# Mutating a nanobody against 5-keto-4-deoxy-D-glucarate aldolase

The target, bacterial 5-keto-4-deoxy-D-glucarate aldolase: MSETFKQRLKSGEEVLLLITSITTGRTELEDSLALGSYDAIFIDGQHSTFSEERLEQFCSVTEDLGVPTQIRIPHTRLTYMAGRYCDFGLSSVMVPEVMEEASVDEAIEYFYYGTLGRRSWGGASRAGAKHFDTSSDQYRLEYANWWNNFGVLCVQLESVEGVTRARKFAMKEGIDYLAFGPNDLMFNLERHPGYSLKTVKECVLNVADQVKDLGVPLCWAIPTTAENRDEYRELGISVFWEGSQLNE

The starting nanobody, numbered sequentially rather than by an antibody scheme: QVQLQESGGGLVQAGGSLRLSCAASGRTFRIRSSGWFRQAPGKEREFVAAVSWFFGFTYYADSVKGRFTISRDNAKNTVFLQMNSLKPEDTAVYYCAGANGFKNVVDPDDWDYWGKGTQVTVSS

This is the structural model for those sequences.
């Protein structure tokens, strides 16, 4: 039995993502992947430039390397594009700055095929497509079922609204994990001095309590090292980011 | 470094079953695909079965579909090949293989780590 990124999230075991640039070449990716036990590669479409062509080329490389790729999309308002980005070979989407349930509903709607969502069918570069008999009358349905059980959808909490509503987001079918944006959450807390929680740590503990019975893991969306993870594990974090361990 | 060691080979009558094991040691997190190949005397090494760990797909050679099953121990360091309804044509040395990524599963050159092999002999 294989252990996909989605299955590892559901298992409650620790999950580690390799953070890299969309411009990182195959050799450097191979060398980085050889130094750690990574469940996926993360690229940042919010704070880094990319083109859809480069995304397609990058995902072709990472699929050949046998590792799923997640992008953080440029903005919450581009959530309707989730399925399109997945047509270029992504296995996973992180939606930044989620503040309301409508954004989560939209993410599910465009990330998953029927009947869970309504992601549009098409494209030549979909993740895993080369493993299917594309001439089969059953191809569309077999792929869609596989995708709905394979693809990983994450929403990011970086506001008092997101923290307050975290359980409502986590209860929705199709949300695999929640991630904290700690720096933007800190800015947001400073704008809301009347909020009952005053620190990012308090917010993490509160969200962990909100979701403790749901089996939805939590991510610290800032790079960590093996040496500094214990404090986050104690708060209930089990999904981590790590930069390349290659020496210079 | 990754080391692979097969076990479970032997002599079995036609129609019988065997279960091969492949224990991995060393930097096992480098293994992203696992597979089994076999080589009969005078023949080229041929693909038997494979699994892509991160994408969750299994692959089988047409000659073994429905009879052989590739699987993994819950402890994650051992890969198995359950061989049922064995035929004399299945007689070969069976090799465990591992790869650093997703590869063309049928091409032996696309696999990075190999075991030493275990003999399977199916008598009629």
């Amino acid at each position: 039995m294989s252990e996909t990124f989605k299955q590892r999230l559901k298992s409650g075991e620790e999950v580690l993502l390799l953070i890299t640039s969309i411009t990182t070449g195959r050799t450097e990716l191979e060398d980085s992947l050889a130094l750690g036990s990574y469940d996926a590669i993360f690229i940042d479409g919010q704070h880094s430039t990319f083109s859809e062509e480069r995304l397609e080329q990058f995902c072709s490389v990472t699929e050949d390397l046998g590792v799923p790729t997640q992008i953080r999309i440029p903005h919450t308002r581009l959530t309707y594009m989730a399925g399109r980005y997945c047509d270029f070979g992504l296995s996973s989407v992180m939606v930044p700055e989620v503040m309301e349930e409508a954004s989560v509903d939209e993410a599910i709607e465009y990330f998953y095929y029927g009947t869970l969502g309504r992601r549009s069918w098409g494209g030549a570069s979909r993740a895993g497509a080369k493993h299917f008999d594309t001439s089969s009358d059953q191809y569309r349905l077999e792929y869609a079922n596989w995708w709905n059980n394979f693809g990983v959808l994450c929403v990011q909490l970086e506001s008092v609204e997101g923290v307050t509503r975290a359980r409502k987001f986590a209860m929705k079918e199709g949300i695999d994990y929640l991630a904290f944006g700690p720096n933007d959450l800190m800015f947001n807390l400073e704008r809301h001095p009347g909020y009952s929680l005053k620190t990012v740590k308090e917010c993490v503990l509160n969200v962990a309590d909100q979701v403790k019975d749901l089996g939805v893991p939590l991510c610290w969306a800032i790079p960590t090292t093996a040496e500094n993870r214990d404090e986050y594990r104690e708060l209930g974090i089990s999904v981590f980011w790590e930069g390349s361990q290659l020496n210079e | 470094q990754v080391q692979l060691q097969e076990s479970g080979g032997g002599l079995v009558q036609a129609g019988g079953s065997l279960r091969l094991s492949c224990a991995a040691s060393g930097r096992t997190f480098r293994i992203r695909s696992s597979g089994w190949f076999r080589q009969a005397p005078g023949k080229e090494r041929e693909f038997v079965a494979a699994v892509s760990w991160f994408f969750g797909f299994t692959y089988y050679a047409d000659s073994v579909k429905g009879r052989f099953t590739i699987s993994r121990d819950n402890a994650k360091n051992t890969v198995f090949l359950q061989m049922n309804s064995l035929k004399p044509e299945d007689t070969a040395v069976y090799y465990c293989a591992g790869a650093n990524g997703f590869k063309n599963v049928v091409d032996p050159d696309d696999w990075d780590y190999w075991g030493k092999g275990t003999q399977v002999t199916v008598s009629s």

All structures and binding outcomes here are computed predictions, and none has been measured.

## Step 1: Phe54 to Asn

The Phe54 to Asn variant is predicted to bind less tightly than the starting design. Phe54, in the binder's CDR2, rests against the target's Gly66 and Pro68, and with Asn the binder can no longer be placed reliably. A small polar amide is probably a poor substitute for a ring lying over proline and exposed backbone. Phe54 stays.

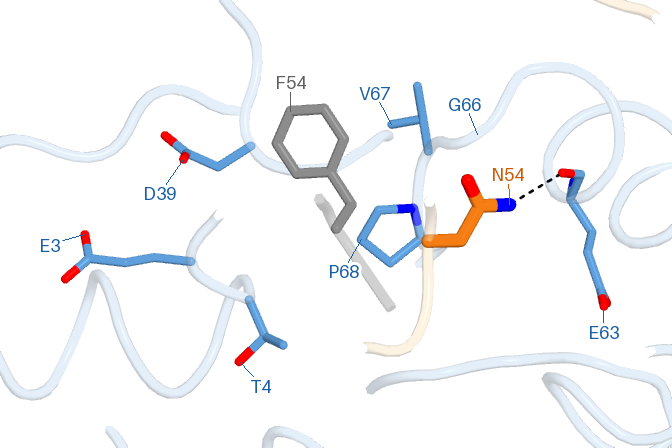
Phe54 to Asn, with the old side chain in gray, the new one in orange, and target residues, including Asp39, Gly66 and Pro68, in blue. Each close-up shows one of several predicted models, with close polar atoms joined by dashes; the text counts only contacts that most of the models share.

## Step 2: Phe102 to Ser

No real effect on affinity is expected from Phe102 to Ser. This CDR3 phenylalanine leans on the target's His131 and makes a backbone-to-backbone hydrogen bond with its Asp64, whereas Ser only grazes Asp64. Those contacts go at little apparent cost, which suggests the ring is not essential. With nothing gained, the starting design is kept.

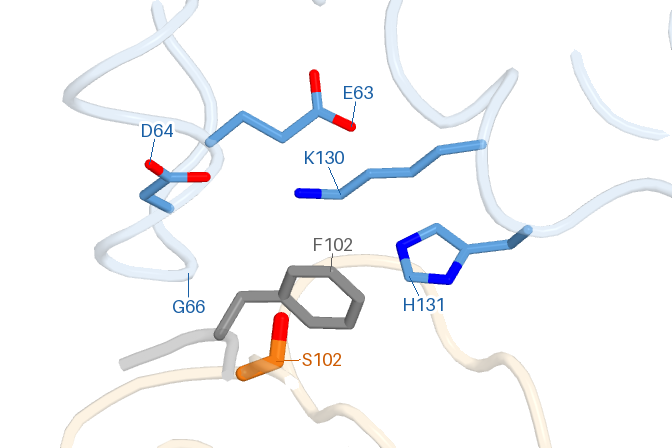
Phe102 to Ser, beside the target's Asp64, Lys130 and His131.

## Step 3: Val105 to Ala

Predicted affinity after Val105 to Ala stands above that of the starting design. Neither residue has a lasting contact with the target from this CDR3 position, and the binder's framework Arg72 actually loses its packing and salt bridge with the target's Glu3. The contacts therefore don't explain the gain, though a smaller side chain might let the loop settle differently. Ala105 is carried forward.

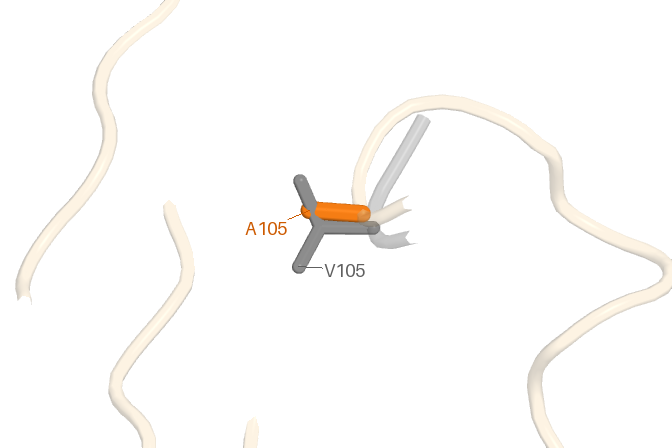
Val105 to Ala, with no target residue close enough to be drawn.

## Step 4: Gly56 to Asp

Gly56 to Asp is expected to weaken binding relative to the best design so far. Gly56, in CDR2, brushes the target's Ser2 and Thr4. Asp makes similarly faint contact with Thr4 and Gln7, while the neighboring binder residue Phe55 loses its contact with the target's Val67. Adding a side chain may distort the loop that positions Phe55. Gly56 stays.

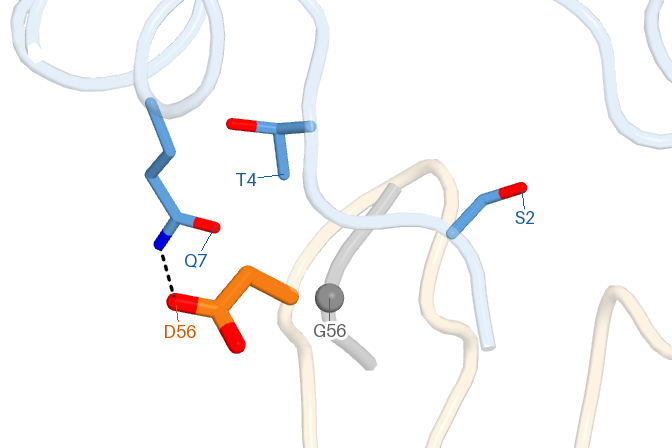
Gly56 to Asp, near the target's Ser2, Thr4 and Gln7.

## Step 5: Phe29 to Gly

With Phe29 to Gly in the binder, predicted binding holds about steady. The CDR1 ring lies along the target's Ala34, Leu35, Gly36 and Ser37, while Gly only skims Leu33, Ala34 and Gly36. The ring seems to contribute less than its footprint would suggest. The mutation is not adopted.

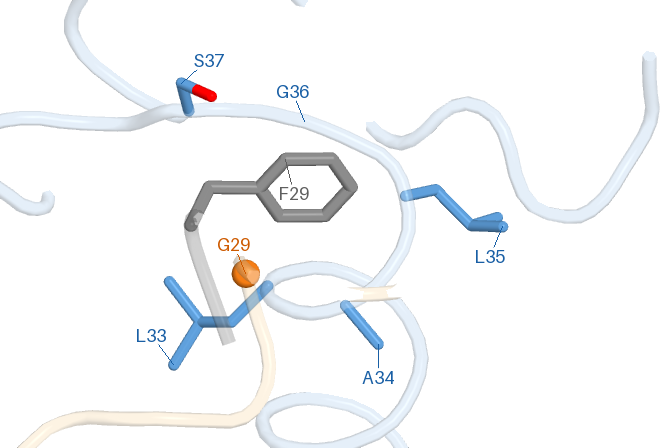
Phe29 to Gly, alongside the target's Leu33 through Ser37.

## Step 6: Phe57 to Trp

The Phe57 to Trp variant is predicted to bind less tightly than the best design so far. Phe57, in CDR2, nestles among the target's Gly128, His131, Phe132 and Trp146. Trp reaches Glu63 but gives up Phe132, and elsewhere the binder's Arg72 regains its salt bridge with the target's Glu3. The larger indole probably fits this aromatic patch less well, so Phe57 stays.

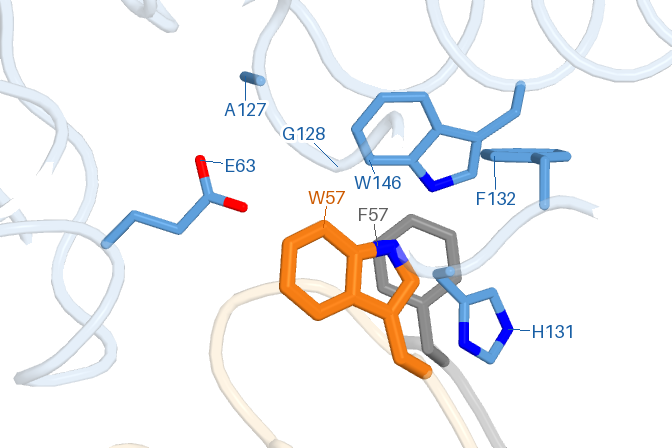
Phe57 to Trp, among the target's Glu63, Gly128, His131, Phe132 and Trp146.

## Step 7: Asn100 to Ile

The predicted effect of Asn100 to Ile on affinity is detrimental. Both residues make only glancing contact with the target's Leu65 from this CDR3 position, so the contacts offer no explanation. One possibility is that a beta-branched side chain restricts the loop without burying any useful hydrophobic surface. The mutation is dropped.

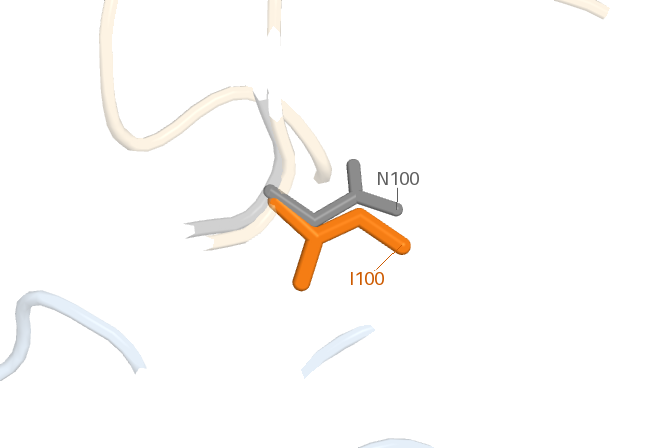
Asn100 to Ile, with no target residue near enough to appear.

## Step 8: Asn100 to Gly

Modelled affinity after Asn100 to Gly stands above that of the best design so far. Where Asn grazes only the target's Leu65, Gly lightly meets Asp64, Leu65 and Gly66, although the binder's Phe102 loses its backbone hydrogen bond to Asp64. Having no side chain, and more backbone freedom, may let CDR3 lie more comfortably along this stretch. Gly100 is carried forward with Ala105.

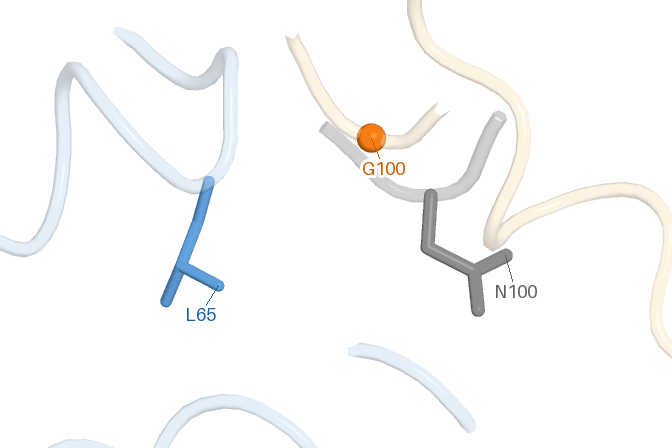
Asn100 to Gly, next to the target's Leu65.

## Step 9: Gly56 to Ile

Gly56 to Ile is expected to weaken binding severely. Gly56 sits just within reach of the target's Ser2 and Thr4, and with Ile there is no dependable model of the complex to read contacts from. Since charged Asp and hydrophobic Ile both do worse, the likely requirement is glycine's small size or its access to unusual backbone angles. Gly56 is retained.

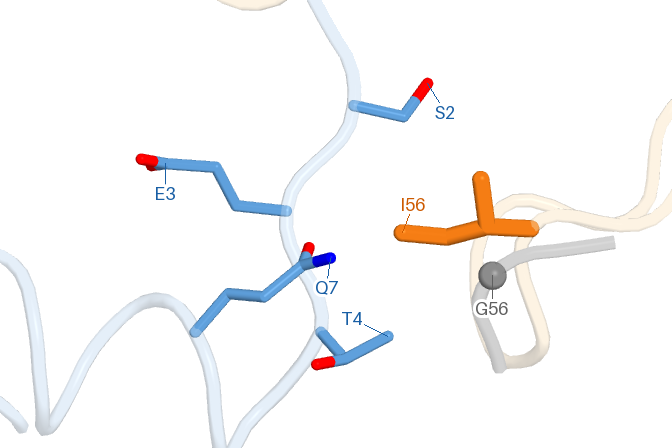
Gly56 to Ile, near the target's Ser2, Glu3, Thr4 and Gln7.

## Step 10: Gly100 to Ala

With Gly100 to Ala in the binder, predicted binding worsens. Ala keeps a faint contact with the target's Leu65 but loses those with Asp64 and Gly66, resembling Asn and Ile in this respect. Even a methyl group appears enough to change how the loop approaches the target. Gly100 stays.

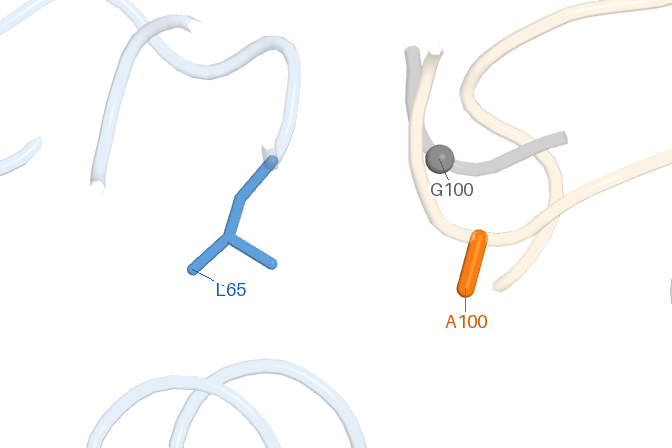
Gly100 to Ala, beside the target's Leu65.

## Step 11: Gly101 to Pro

The Gly101 to Pro variant is predicted to bind far less tightly than the best design so far. Gly101, in CDR3, skims the target's Asp64, Leu65 and Gly66, whereas Pro makes light contact with Arg26, Glu30 and Asp64. Proline locks a backbone angle and has no amide hydrogen to donate, so it plausibly forces the loop onto a less suitable path. The mutation is discarded.

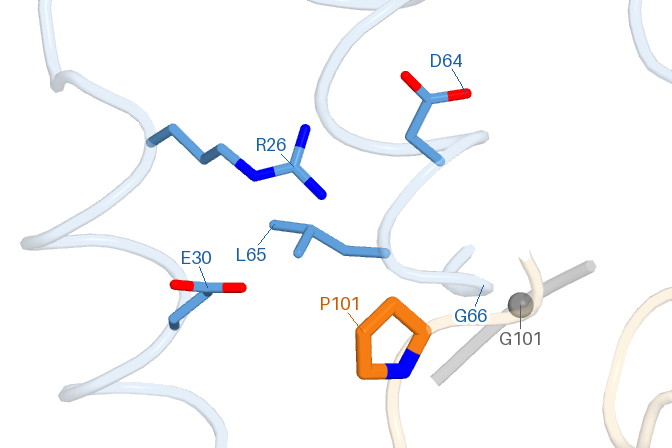
Gly101 to Pro, with the target's Arg26, Glu30 and Asp64 through Gly66.

## Step 12: Phe102 to Leu

The computed effect of Phe102 to Leu on affinity is beneficial. Leu keeps the contact that Phe has with the target's His131 and adds a backbone hydrogen bond to its Lys130. Next door, the binder's Gly101 gains a backbone-to-backbone hydrogen bond with the target's Asp64.

Ser brought no gain here, albeit in an earlier design, so removing the ring is probably not the whole story. A medium-sized hydrophobic side chain may hold the contact while leaving the backbone room to bond. Leu102 joins Gly100 and Ala105.

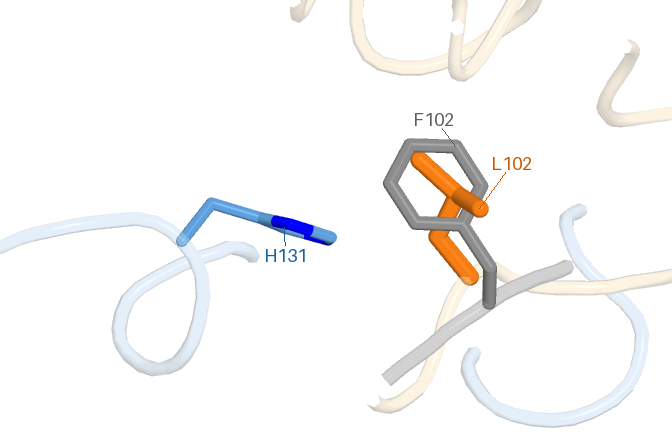
Phe102 to Leu, next to the target's His131.

## Step 13: Arg32 to Phe

Arg32 to Phe is expected to weaken binding greatly. Arg32, in CDR1, lies against the target's Leu33, Gly66 and Val67 and hydrogen bonds to the backbone of Leu65. With Phe, the binder's placement becomes uncertain. Arginine combines a flexible nonpolar stem with a hydrogen-bonding tip, and a rigid ring with no donor presumably cannot do both jobs. Arg32 stays.

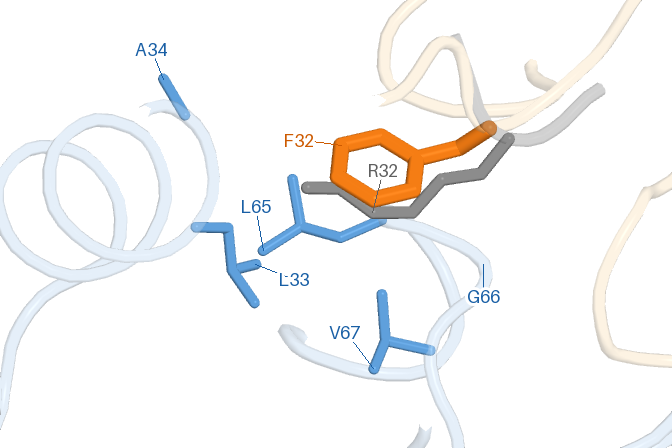
Arg32 to Phe, among the target's Leu33, Ala34, Leu65, Gly66 and Val67.

## Step 14: Gly100 to Arg

With Gly100 to Arg in the binder, predicted binding worsens sharply. Of glycine's light contacts with the target's Asp64, Leu65 and Gly66, Arg keeps only Leu65. The binder's Leu102 gains a backbone hydrogen bond with Asp64, but CDR2 suffers: Trp53 comes away from the target's Glu3, and Phe55 loses both its packing and its backbone hydrogen bond with the target's Trp146. A bulky residue here may shift the whole binder. Gly100 is kept.

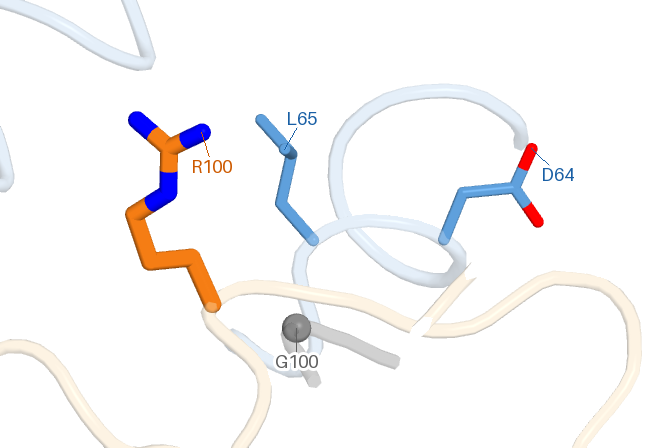
Gly100 to Arg, beside the target's Asp64 and Leu65.

## Step 15: Phe29 to Leu

Predicted affinity after Phe29 to Leu stands above that of the best design so far. Leu still covers the target's Ala34, Gly36 and Ser37 but lets go of Leu35, and the binder's Tyr59 loses a hydrogen bond to the backbone of the target's His131. These losses don't account for an improvement. Given that Gly roughly matched Phe earlier, Leu may offer useful packing without the cost of accommodating a ring. Leu29 is adopted.

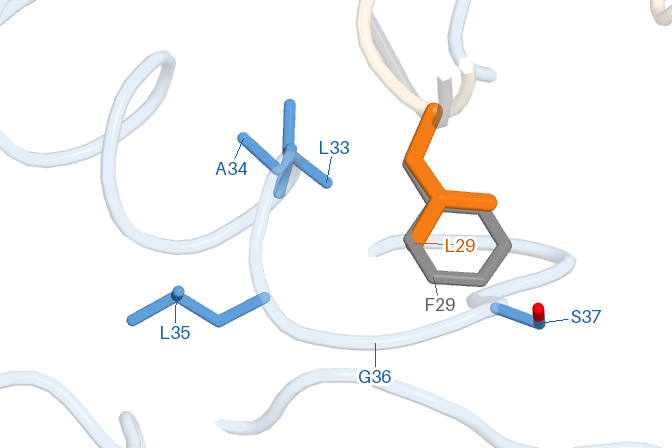
Phe29 to Leu, alongside the target's Leu33 through Ser37.

## The resulting design

The best design overall combines Phe29 to Leu, Asn100 to Gly, Phe102 to Leu and Val105 to Ala. It is predicted to bind far better than the starting nanobody, and its interface is modelled with confidence.

Its sequence: QVQLQESGGGLVQAGGSLRLSCAASGRTLRIRSSGWFRQAPGKEREFVAAVSWFFGFTYYADSVKGRFTISRDNAKNTVFLQMNSLKPEDTAVYYCAGAGGLKNAVDPDDWDYWGKGTQVTVSS

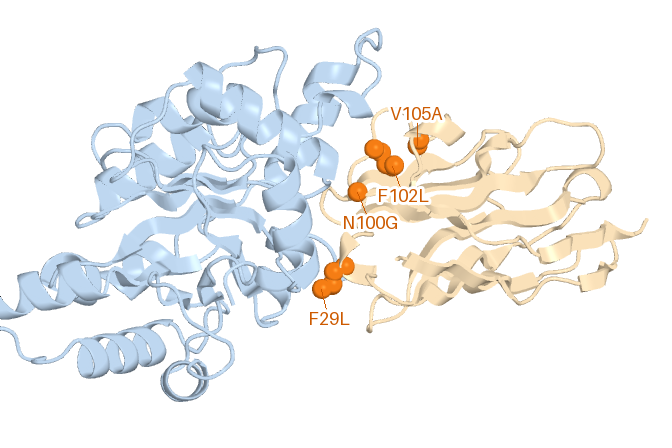
The whole final complex, with the target in pale blue, the binder in pale orange, and the side chains that differ from the start as orange spheres.

## What this target wants from a binder

The predictions favor an aromatic CDR2. The binder's Phe54 and Phe55 cover the target's surface around Pro68, with Phe55 extending to Trp146 and Phe150, while binder Phe57 sits against the target's His131, Phe132 and Trp146. In CDR1, they favor Arg32 for its combined packing and hydrogen bonding, and Leu at position 29.

Polar contacts complete the model. The binder's Arg30 forms salt bridges with the target's Glu30 and Asp31, framework Arg72 and Lys76 pair with the target's Glu3, and binder Tyr59 hydrogen bonds to the target's His131. These binder residues, like Phe55, were never mutated, so their importance is inferred from the structure alone.

In CDR3, the predictions favor glycines at 100 and 101 followed by Leu102, an arrangement with backbone hydrogen bonds to the target's Asp64 and Lys130. Ala is preferred to Val at 105, despite making no steady contact. They argue against replacing the binder's glycines at 56, 100 or 101, and against a small polar residue at 54, a larger ring at 57 or an aromatic in place of Arg32. Every retained mutation makes a side chain smaller, suggesting that this surface rewards well-fitting loops more than added bulk.